Side-chain preferences of a minibinder against a MarR family regulator

The starting design is an 87-residue minibinder of four helices, which rests its second and fourth helices against the target, a MarR family transcriptional regulator from Pseudomonadota. All structures and binding effects described here come from computation rather than measurement.

Target sequence: MVSTNMPPYRVSLAGLLLAAREAVMAPIRPCLRDAGVTDQQWRVLRALSDEGALDLGSLAAHALLHPPSATRIIKDMADRGLIQRAVDPANKRRIILQLTEAGEDLVHDASPQIIDVLDSYAADLGTARLAALRRELQALIDIIGKEEARRN

Starting binder sequence: SNEYEDYLDAVDPDTEDGKELIKIIKKLFDIHDKIFENDAEPEDVPIFIEMLREIKDKVAELMDDPENKEDLLEEIEEFIELLELLQ

Backbone model:
């Protein structure tokens, strides 16, 4: 006997992750719009703000971008004067990217509103429940990554 | 890299132009992967730019589908412009 009923998509793992991301981002989008950046551009700014200078591949990975999308986004942000090439003093041949002063200022100016939104999630859900949720999401990511590495 | 695979899927592999176009798109893949996987030296970038210009010209010559052609040429040009900015 075969008993296979997929749950309705919206309550499946994939559906819930999509819906959760949309819910988390919806109150943040007005903050980003006021700052004049897209969600993808914000992720690039945050990657460089959090990690410092990064090469193209590392930047795309930390910003959770597919590399073709990363090309267009990085080029547009450089044209806007938000990011720039840096020289790695340990290896002058390396091409790395960093925030400009304008990029750093944008992150600084936009962050308080976004922090307020994130604080409201912690207040409404509870700090302990939010921390537990983050741990389970990270565990899921880690276990799936192990399976991909094993197949490859 | 997955976006470039979509272009490969749209090419007829049984024609002479299609066979050549597949080789060209795969070369584009290789250059892109070398840059994003940090497998290229900075002094290789001018060489990659010239190769990408040749790839762009060949796509313009060989690709028939006007929508895919326009999209691919734009993506190649954006890649060239990024590399020129980073030189």
């Amino acid at each position: 006997m075969v008993s296979t009923n997929m749950p309705p998509y919206r309550v499946s793992l994939a559906g819930l992750l999509l819906a959760a991301r949309e819910a988390v981002m919806a109150p943040i989008r007005p903050c980003l719009r006021d700052a004049g950046v897209t969600d993808q551009q914000w992720r690039v700014l945050r990657a460089l703000s959090d990690e410092g200078a990064l090469d193209l591949g590392s930047l795309a990975a930390h910003a959770l971008l597919h590399p073709p999308s990363a090309t267009r986004i990085i080029k547009d942000m450089a044209d806007r004067g938000l990011i720039q090439r840096a020289v790695d003093p340990a290896n002058k041949r390396r091409i790395i990217l960093q925030l400009t002063e304008a990029g750093e200022d944008l992150v600084h100016d936009a962050s308080p509103q976004i922090i307020d939104v994130l604080d409201s999630y912690a207040a409404d859900l509870g700090t302990a429940r939010l921390a537990a949720l983050r741990r389970e999401l990270q565990a899921l990511i880690d276990i799936i990554g192990k399976e991909e590495a094993r197949r490859n | 890299s997955n976006e470039y695979e979509d272009y490969l899927d749209a090419v007829d592999p049984d024609t002479e132009d299609g066979k050549e176009l597949i080789k060209i798109i795969k070369k584009l893949f290789d250059i892109h992967d070398k840059i994003f996987e940090n497998d290229a030296e900075p002094e290789d970038v001018p060489i990659f730019i010239e190769m990408l210009r040749e790839i762009k010209d060949k796509v313009a010559e060989l690709m028939d589908d006007p929508e895919n052609k326009e999209d691919l040429l734009e993506e190649i040009e954006e890649f060239i412009e990024l590399l020129e900015l980073l030189q």

From the binder's second helix, His32 lies against target Pro67 and Pro68, while Phe36 covers target Leu56, Gly57, Ala60, Pro67 and Thr71. The fourth helix runs past target Thr71, Arg72, Lys75 and Ala78 and ends beside a strand bearing target Arg85. This design is the initial running best, against which each trial is judged until another replaces it.

The first trial, Glu3Phe, alters a first-helix residue that touches target Pro68. Introduced into the running best, it produces essentially no change in predicted binding and is set aside. Phenylalanine touches the same proline and nothing more, so the larger hydrophobic group seems to find little extra surface to bury.

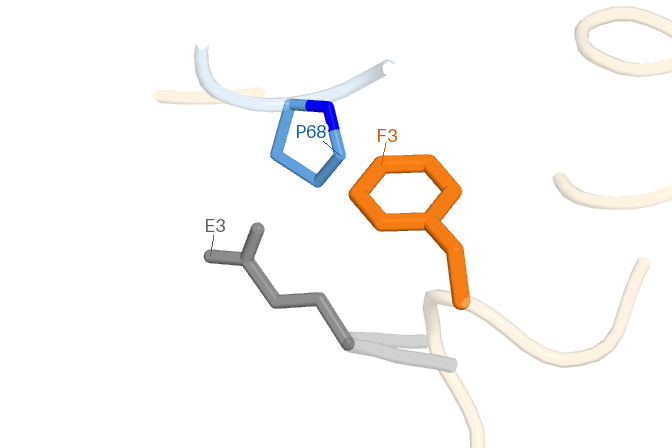
Glu3Phe beside target Pro68, with the old binder overlaid on the new pose, the old side chain in gray, the new one in orange and target residues in blue. Dashes in these pictures mark polar contacts in a single prediction; the text goes by what most predictions agree on, which may be fewer bonds.

His32Tyr/Asp39Ser changes the binder's ring against target Pro67 and Pro68, along with a loop residue that has no steady contact. When the pair is applied, binding is predicted to strengthen, and the variant becomes the running best. Tyr32 retains both prolines and Ser39 makes no steady contact. Binder Phe29 and Glu75 now also reach Pro68, while binder Leu86 leaves target Leu56. Aromatic faces pack well on proline rings, which makes tyrosine a plausible contributor, although the two mutations are not separated.

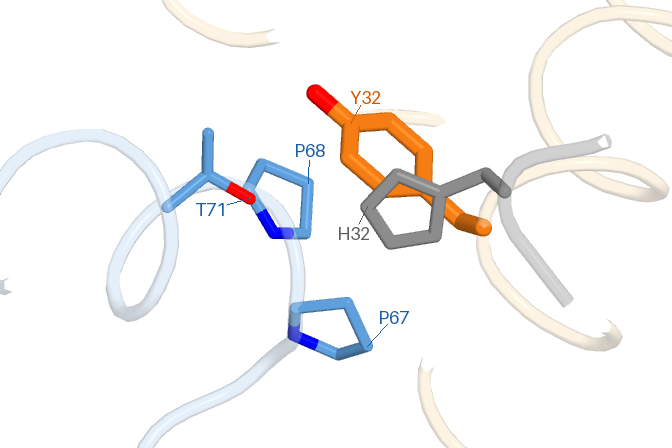
His32Tyr with target Pro67, Pro68 and Thr71.

Phe36Val/Leu86Val shrinks two binder residues. Phe36 now covers target Leu56, Gly57, Ala60, Pro67 and Ala70, and Leu86 touches target Ile95 and Leu97, with a backbone hydrogen bond to target Arg85. If these mutations go ahead, the running best is expected to remain by far the better binder. The variant cannot be placed reliably on the target. Valine is probably too short to cover the patch beneath Phe36, though either mutation could contribute.

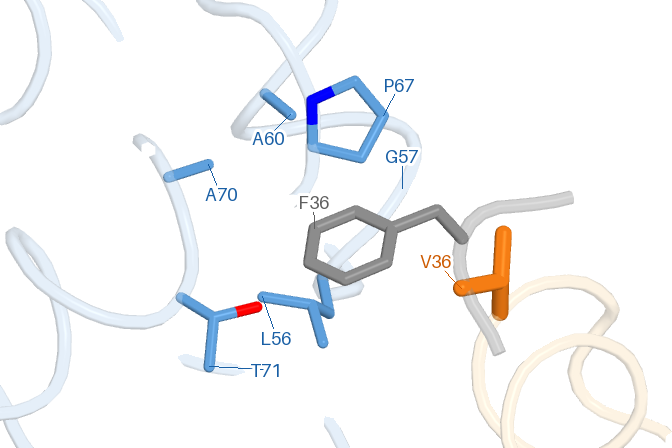
Phe36Val with target Leu56, Gly57, Ala60, Pro67, Ala70 and Thr71.

Tyr32Ala/Lys56His removes the ring over target Pro67 and Pro68 and replaces a third-helix lysine with no steady target contact. Following these mutations, the design is predicted to bind more weakly, and they are dropped. Neither new residue holds a contact. Binder Phe29 and Glu75 lose Pro68, and Phe36 loses target Gly57, suggesting that the tyrosine helps seat its neighbours, although an effect of His56 cannot be excluded.

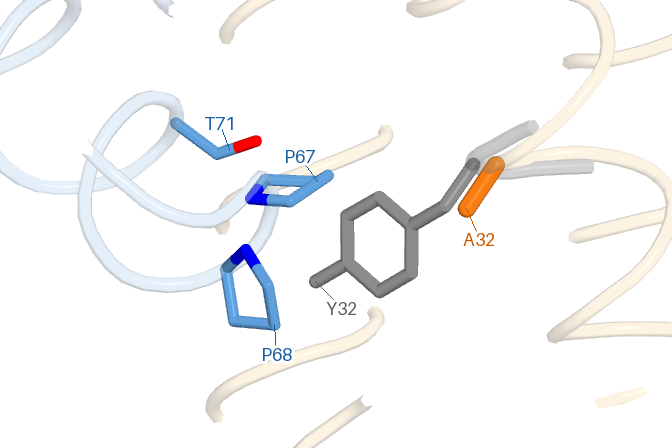
Tyr32Ala with target Pro67, Pro68 and Thr71.

Glu81Asp shortens a fourth-helix residue that lies against target Lys75 and forms a salt bridge with it. Under this mutation, predicted affinity holds roughly steady, and the running best stands. Aspartate still touches the lysine but no longer forms the bridge. That ion pair apparently adds little, as is common where charges remain exposed to water.

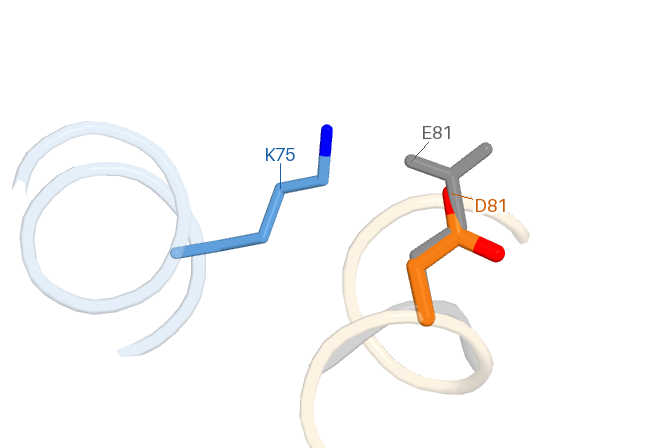
Glu81Asp with target Lys75.

Phe79Trp/Gln87Asn enlarges the binder's ring against target Thr71 and shortens its terminal residue, which has a backbone hydrogen bond to target Arg85. The predicted affinity of this variant comes out far behind that of the running best, and no dependable binding arrangement emerges. A backbone bond should be fairly indifferent to the side chain, so crowding by tryptophan is the likelier cause, though it is not tested alone.

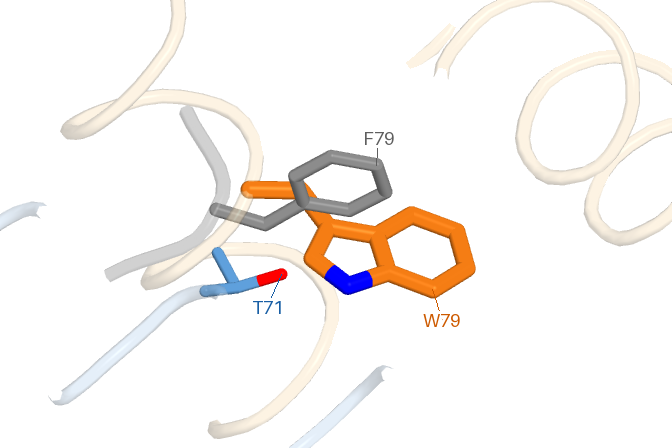
Phe79Trp with target Thr71.

Tyr32Ala/Glu78Gln again removes the ring over the two target prolines, and neutralizes a binder glutamate that only grazes target Thr71 and Lys75. Introduced into the running best, the pair produces a loss in predicted binding and is not kept. Gln78 brushes those residues and target Arg72, while Ala32 has no steady contact. Binder Tyr4 gains target Pro68 as Phe29 loses it. Both variants with Ala32 fall behind, which points to the missing ring as a shared cause.

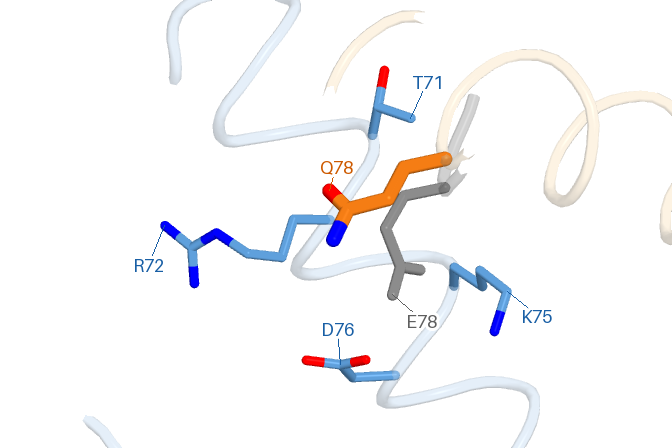
Glu78Gln with target Thr71, Arg72, Lys75 and Asp76.

Leu82Ala trims a fourth-helix side chain that sits among target Leu56, Thr71, Ile74 and Lys75. When it is applied, binding is predicted to weaken, so leucine stays. The variant's position on the target becomes uncertain. This mutation stands alone, and the simplest reading is that a methyl group cannot fill the largely hydrophobic hollow that leucine occupies.

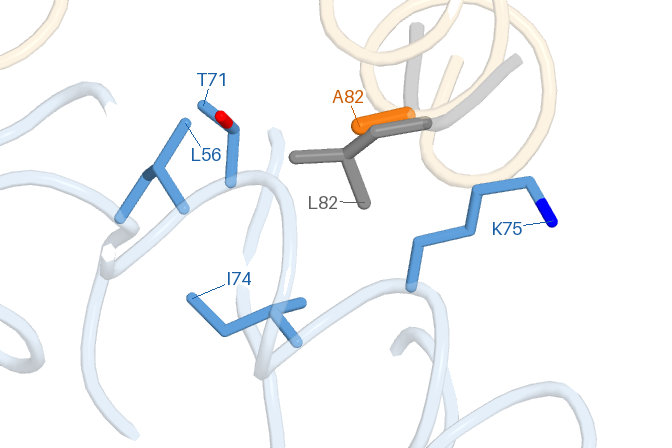
Leu82Ala with target Leu56, Thr71, Ile74 and Lys75.

Phe29Leu/Glu81Ala replaces a binder ring on target Pro68 and the salt-bridge partner of target Lys75. If both go ahead, the running best is expected to remain the better binder. Leu29 has no steady contact, and Ala81 touches the lysine without pairing with it. Binder Tyr32 gains a hydrogen bond to the backbone of target Pro67, but Phe36 loses target Gly57 and binder Glu75 loses Pro68. Since Asp81 gives up the bridge at no evident cost, the loss of Phe29 is the more likely explanation.

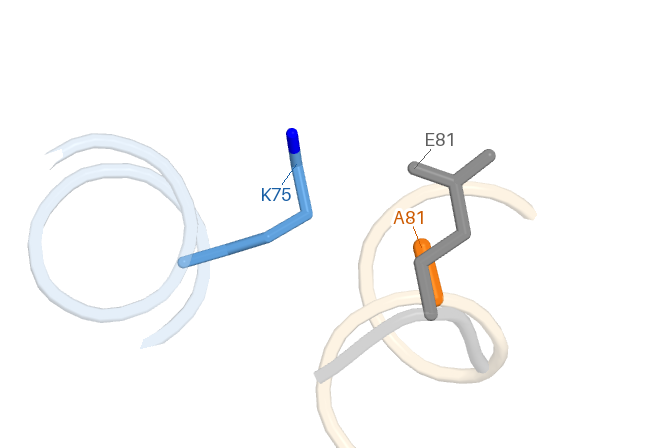
Glu81Ala with target Lys75.

Glu3Arg/Leu82Ile reverses the binder's charge beside target Pro68 and reshapes the leucine lying among target Leu56, Thr71, Ile74 and Lys75. Following these mutations, the design is predicted to bind more weakly, and neither is retained. Arg3 comes close to the similarly charged target Arg72, and Ile82 keeps three partners but loses Leu56. Repulsion and a poorer fit of the branched side chain are both plausible.

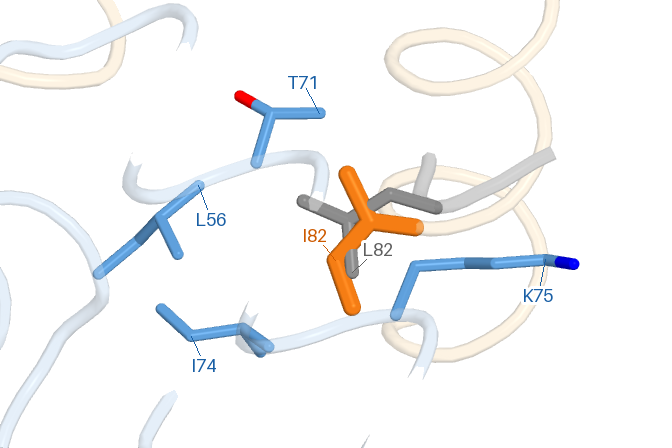
Leu82Ile with target Leu56, Thr71, Ile74 and Lys75.

Glu43Lys/Leu86Glu alters a third-helix residue now salt-bridged to target Arg93, and the leucine that contacts target Arg85, Ile95 and Leu97. Under these mutations, predicted affinity stays about level, leaving the running best in place. Lys43 still lies against Arg93, whereas Glu86 merely skims Arg85. The backbone bond to Arg85 passes from binder Gln87 to Leu85, binder Pro42 gains target Asn91 and Arg94, and binder Glu75 loses target Pro68. The new contacts may offset the lost ones, suggesting that this end of the interface can rearrange.

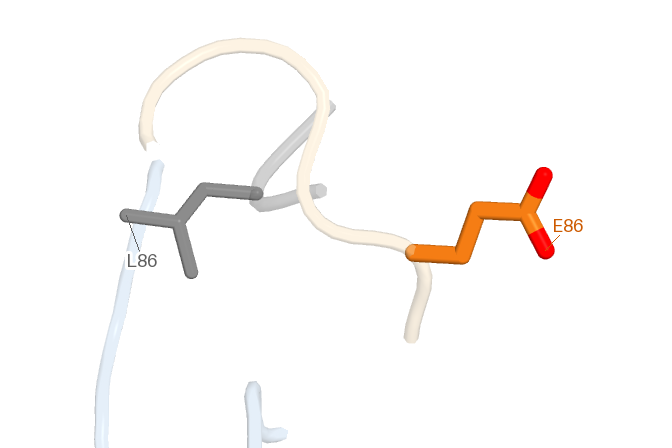
Leu86Glu with the old binder overlaid on the new pose, where no target residue is near enough to be drawn.

Glu3Arg/Leu86Ala combines the charge reversal beside target Pro68 with truncation of the leucine on target Ile95 and Leu97. The predicted affinity of this variant comes out behind, and it is discarded. Arg3 again approaches target Arg72. Ala86 keeps only Ile95, and binder residues 86 and 87 both lose their backbone bonds to target Arg85. Repulsion fits both Arg3 variants, but the looser helix end may also matter.

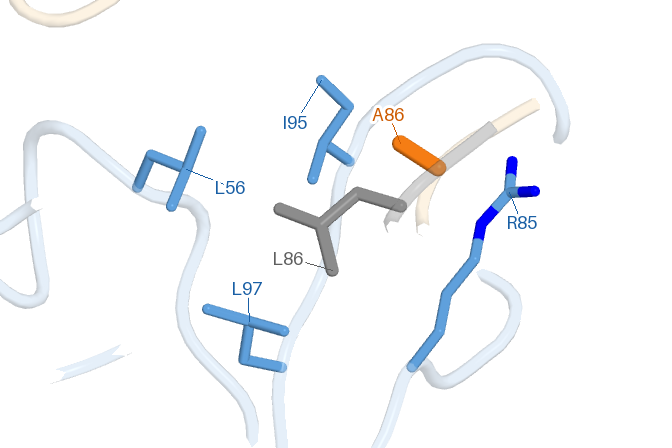
Leu86Ala with target Leu56, Arg85, Ile95 and Leu97.

Leu82Asp/Leu86Glu puts acids in place of two binder leucines, one in the hollow by target Leu56 and Ile74 and the other on target Ile95 and Leu97. Introduced into the running best, it produces a large loss in predicted binding and is rejected. No reliable placement is found. Because Glu86 is tolerated alongside Lys43, suspicion falls mainly on Asp82, whose charge would be costly to bury against hydrophobic side chains.

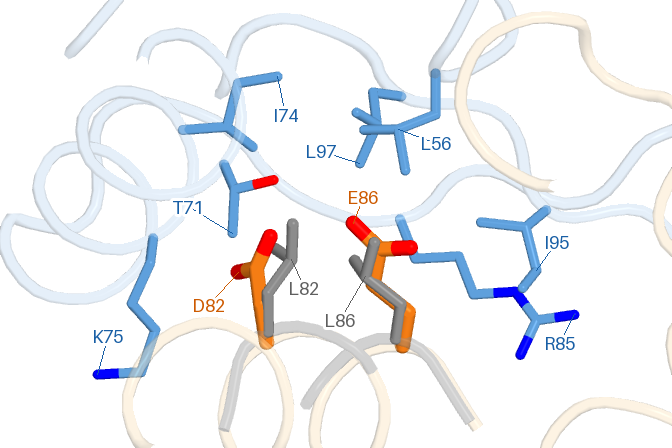
Leu82Asp/Leu86Glu laid onto the earlier design's pose, with target Leu56, Thr71, Ile74, Lys75, Arg85, Ile95 and Leu97.

Glu81Pro/Leu82Ile changes the binder's partner for target Lys75 and the adjacent leucine in the hollow. When the pair is applied, binding is expected to weaken, and the running best is unchanged. Pro81 touches Lys75 without a salt bridge, and Ile82 holds target Leu56, Thr71 and Ile74 but loses Lys75. Binder Glu41 gains a bridge to target Arg93, while Glu3 and Phe29 lose target Pro68 and Phe36 loses target Ala70. Proline may distort the helix, and isoleucine again makes only part of leucine's contacts.

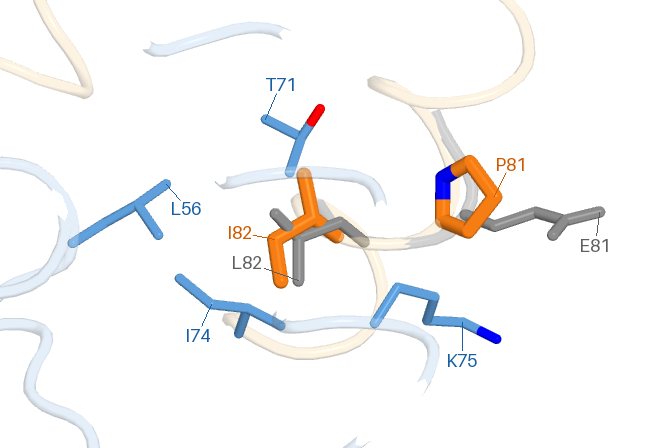
Glu81Pro/Leu82Ile with target Leu56, Thr71, Ile74 and Lys75.

Phe29Met/Leu86Asn replaces the binder's ring on target Pro68 and its leucine on target Ile95 and Leu97. If these mutations go ahead, the running best is predicted to remain the better binder. Met29 has no steady contact, and Asn86 touches only target Arg85, whose backbone bond shifts from binder Gln87 to Leu85. Binder Tyr4 gains Pro68 as Glu75 loses it, and binder Pro42 gains target Asn91. Since a similar shift is tolerated with Glu86, the missing ring at position 29 is again the likelier cause.

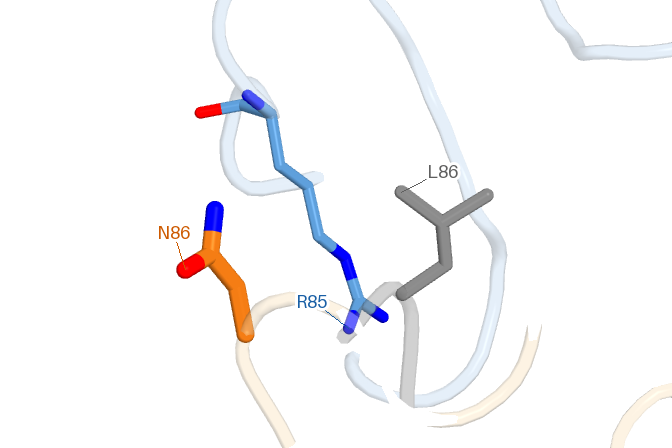
Leu86Asn with target Arg85, the old binder overlaid on the new pose.

Leu85Phe enlarges a fourth-helix residue that makes only glancing contact with target Lys75 and Ala78. Following this mutation, the design is predicted to bind more strongly, and it becomes the running best. Phe85 settles against target Ala78 and Gln84. The longer, flatter side chain probably spans a gap between the target's helix and strand that leucine leaves open.

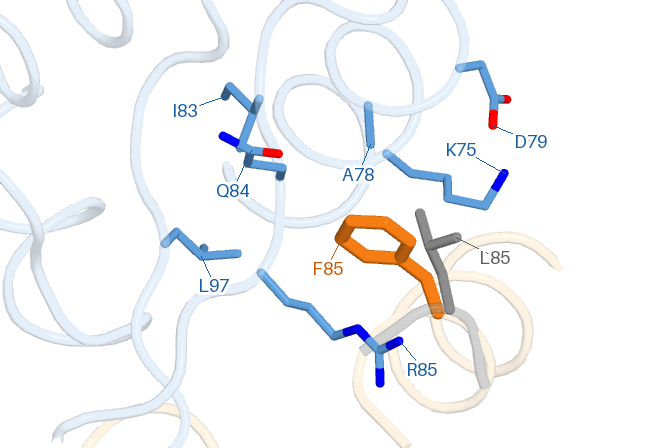
Leu85Phe with target Lys75, Ala78, Asp79, Ile83, Gln84, Arg85 and Leu97.

Phe36Ile replaces the binder's ring over target Leu56, Gly57, Ala60, Pro67 and Ala70. Under this mutation, predicted affinity goes down sharply, and phenylalanine is retained. As with the Val36 variant, the binder has no convincing position on the target, but here the cause is a single mutation. Hydrophobicity alone appears insufficient, probably because a compact, branched side chain cannot cover a patch lined with such small residues.

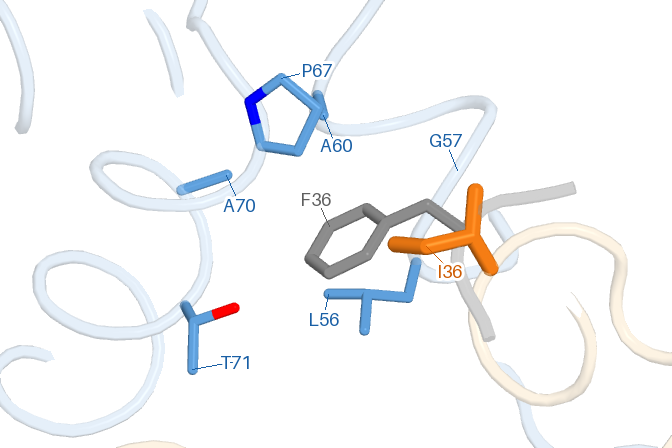
Phe36Ile with target Leu56, Gly57, Ala60, Pro67, Ala70 and Thr71.

Ala40Pro/Val45Ile alters a loop residue and a third-helix residue of the binder, neither in steady contact with the target. The predicted affinity of this variant comes out ahead, making it the running best. Ile45 now rests on target Ile95, which Pro40 touches lightly. Binder Pro42 also gains Ile95, Phe85 reaches target Leu97, and Ser39 meets target Asp55 as binder Asn38 loses its hydrogen bond to it. Isoleucine's extra carbon may extend the hydrophobic contact while proline stiffens the loop, but their shares are unresolved.

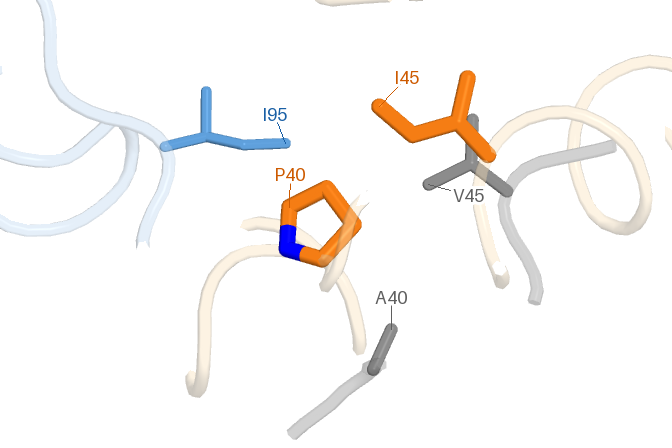
Ala40Pro/Val45Ile with target Ile95.

This variant is the best overall. It carries His32Tyr/Asp39Ser/Ala40Pro/Val45Ile/Leu85Phe, has a confidently modelled interface and is predicted to bind far better than the starting design.

Final binder sequence: SNEYEDYLDAVDPDTEDGKELIKIIKKLFDIYDKIFENSPEPEDIPIFIEMLREIKDKVAELMDDPENKEDLLEEIEEFIELLEFLQ

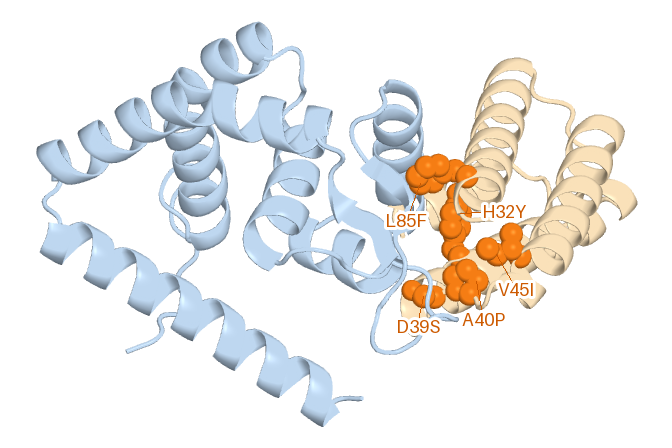
The final complex, with the target in pale blue, the binder in pale orange and the side chains that differ from the start as orange spheres.

The predictions favor a binder that covers this target's nonpolar patches with closely fitting side chains. Binder positions 36 and 82 appear to carry the interface, with phenylalanine over target Leu56, Gly57, Ala60, Pro67 and Ala70, and leucine in the hollow by target Leu56, Thr71 and Ile74. Phe85 extends the contact toward target Gln84. On the evidence of paired mutations, the predictions also favor aromatic rings at binder positions 29 and 32 against the target's prolines, phenylalanine at 79, and Pro40 with Ile45 around target Ile95.

The salt bridges from binder positions 43 and 81 seem dispensable, and position 86 can accept glutamate in at least one setting. The predictions argue against smaller or β-branched residues at 36 and 82 and, less firmly, against an acid at 82, tryptophan at 79, proline at 81, and arginine at position 3, where it approaches target Arg72.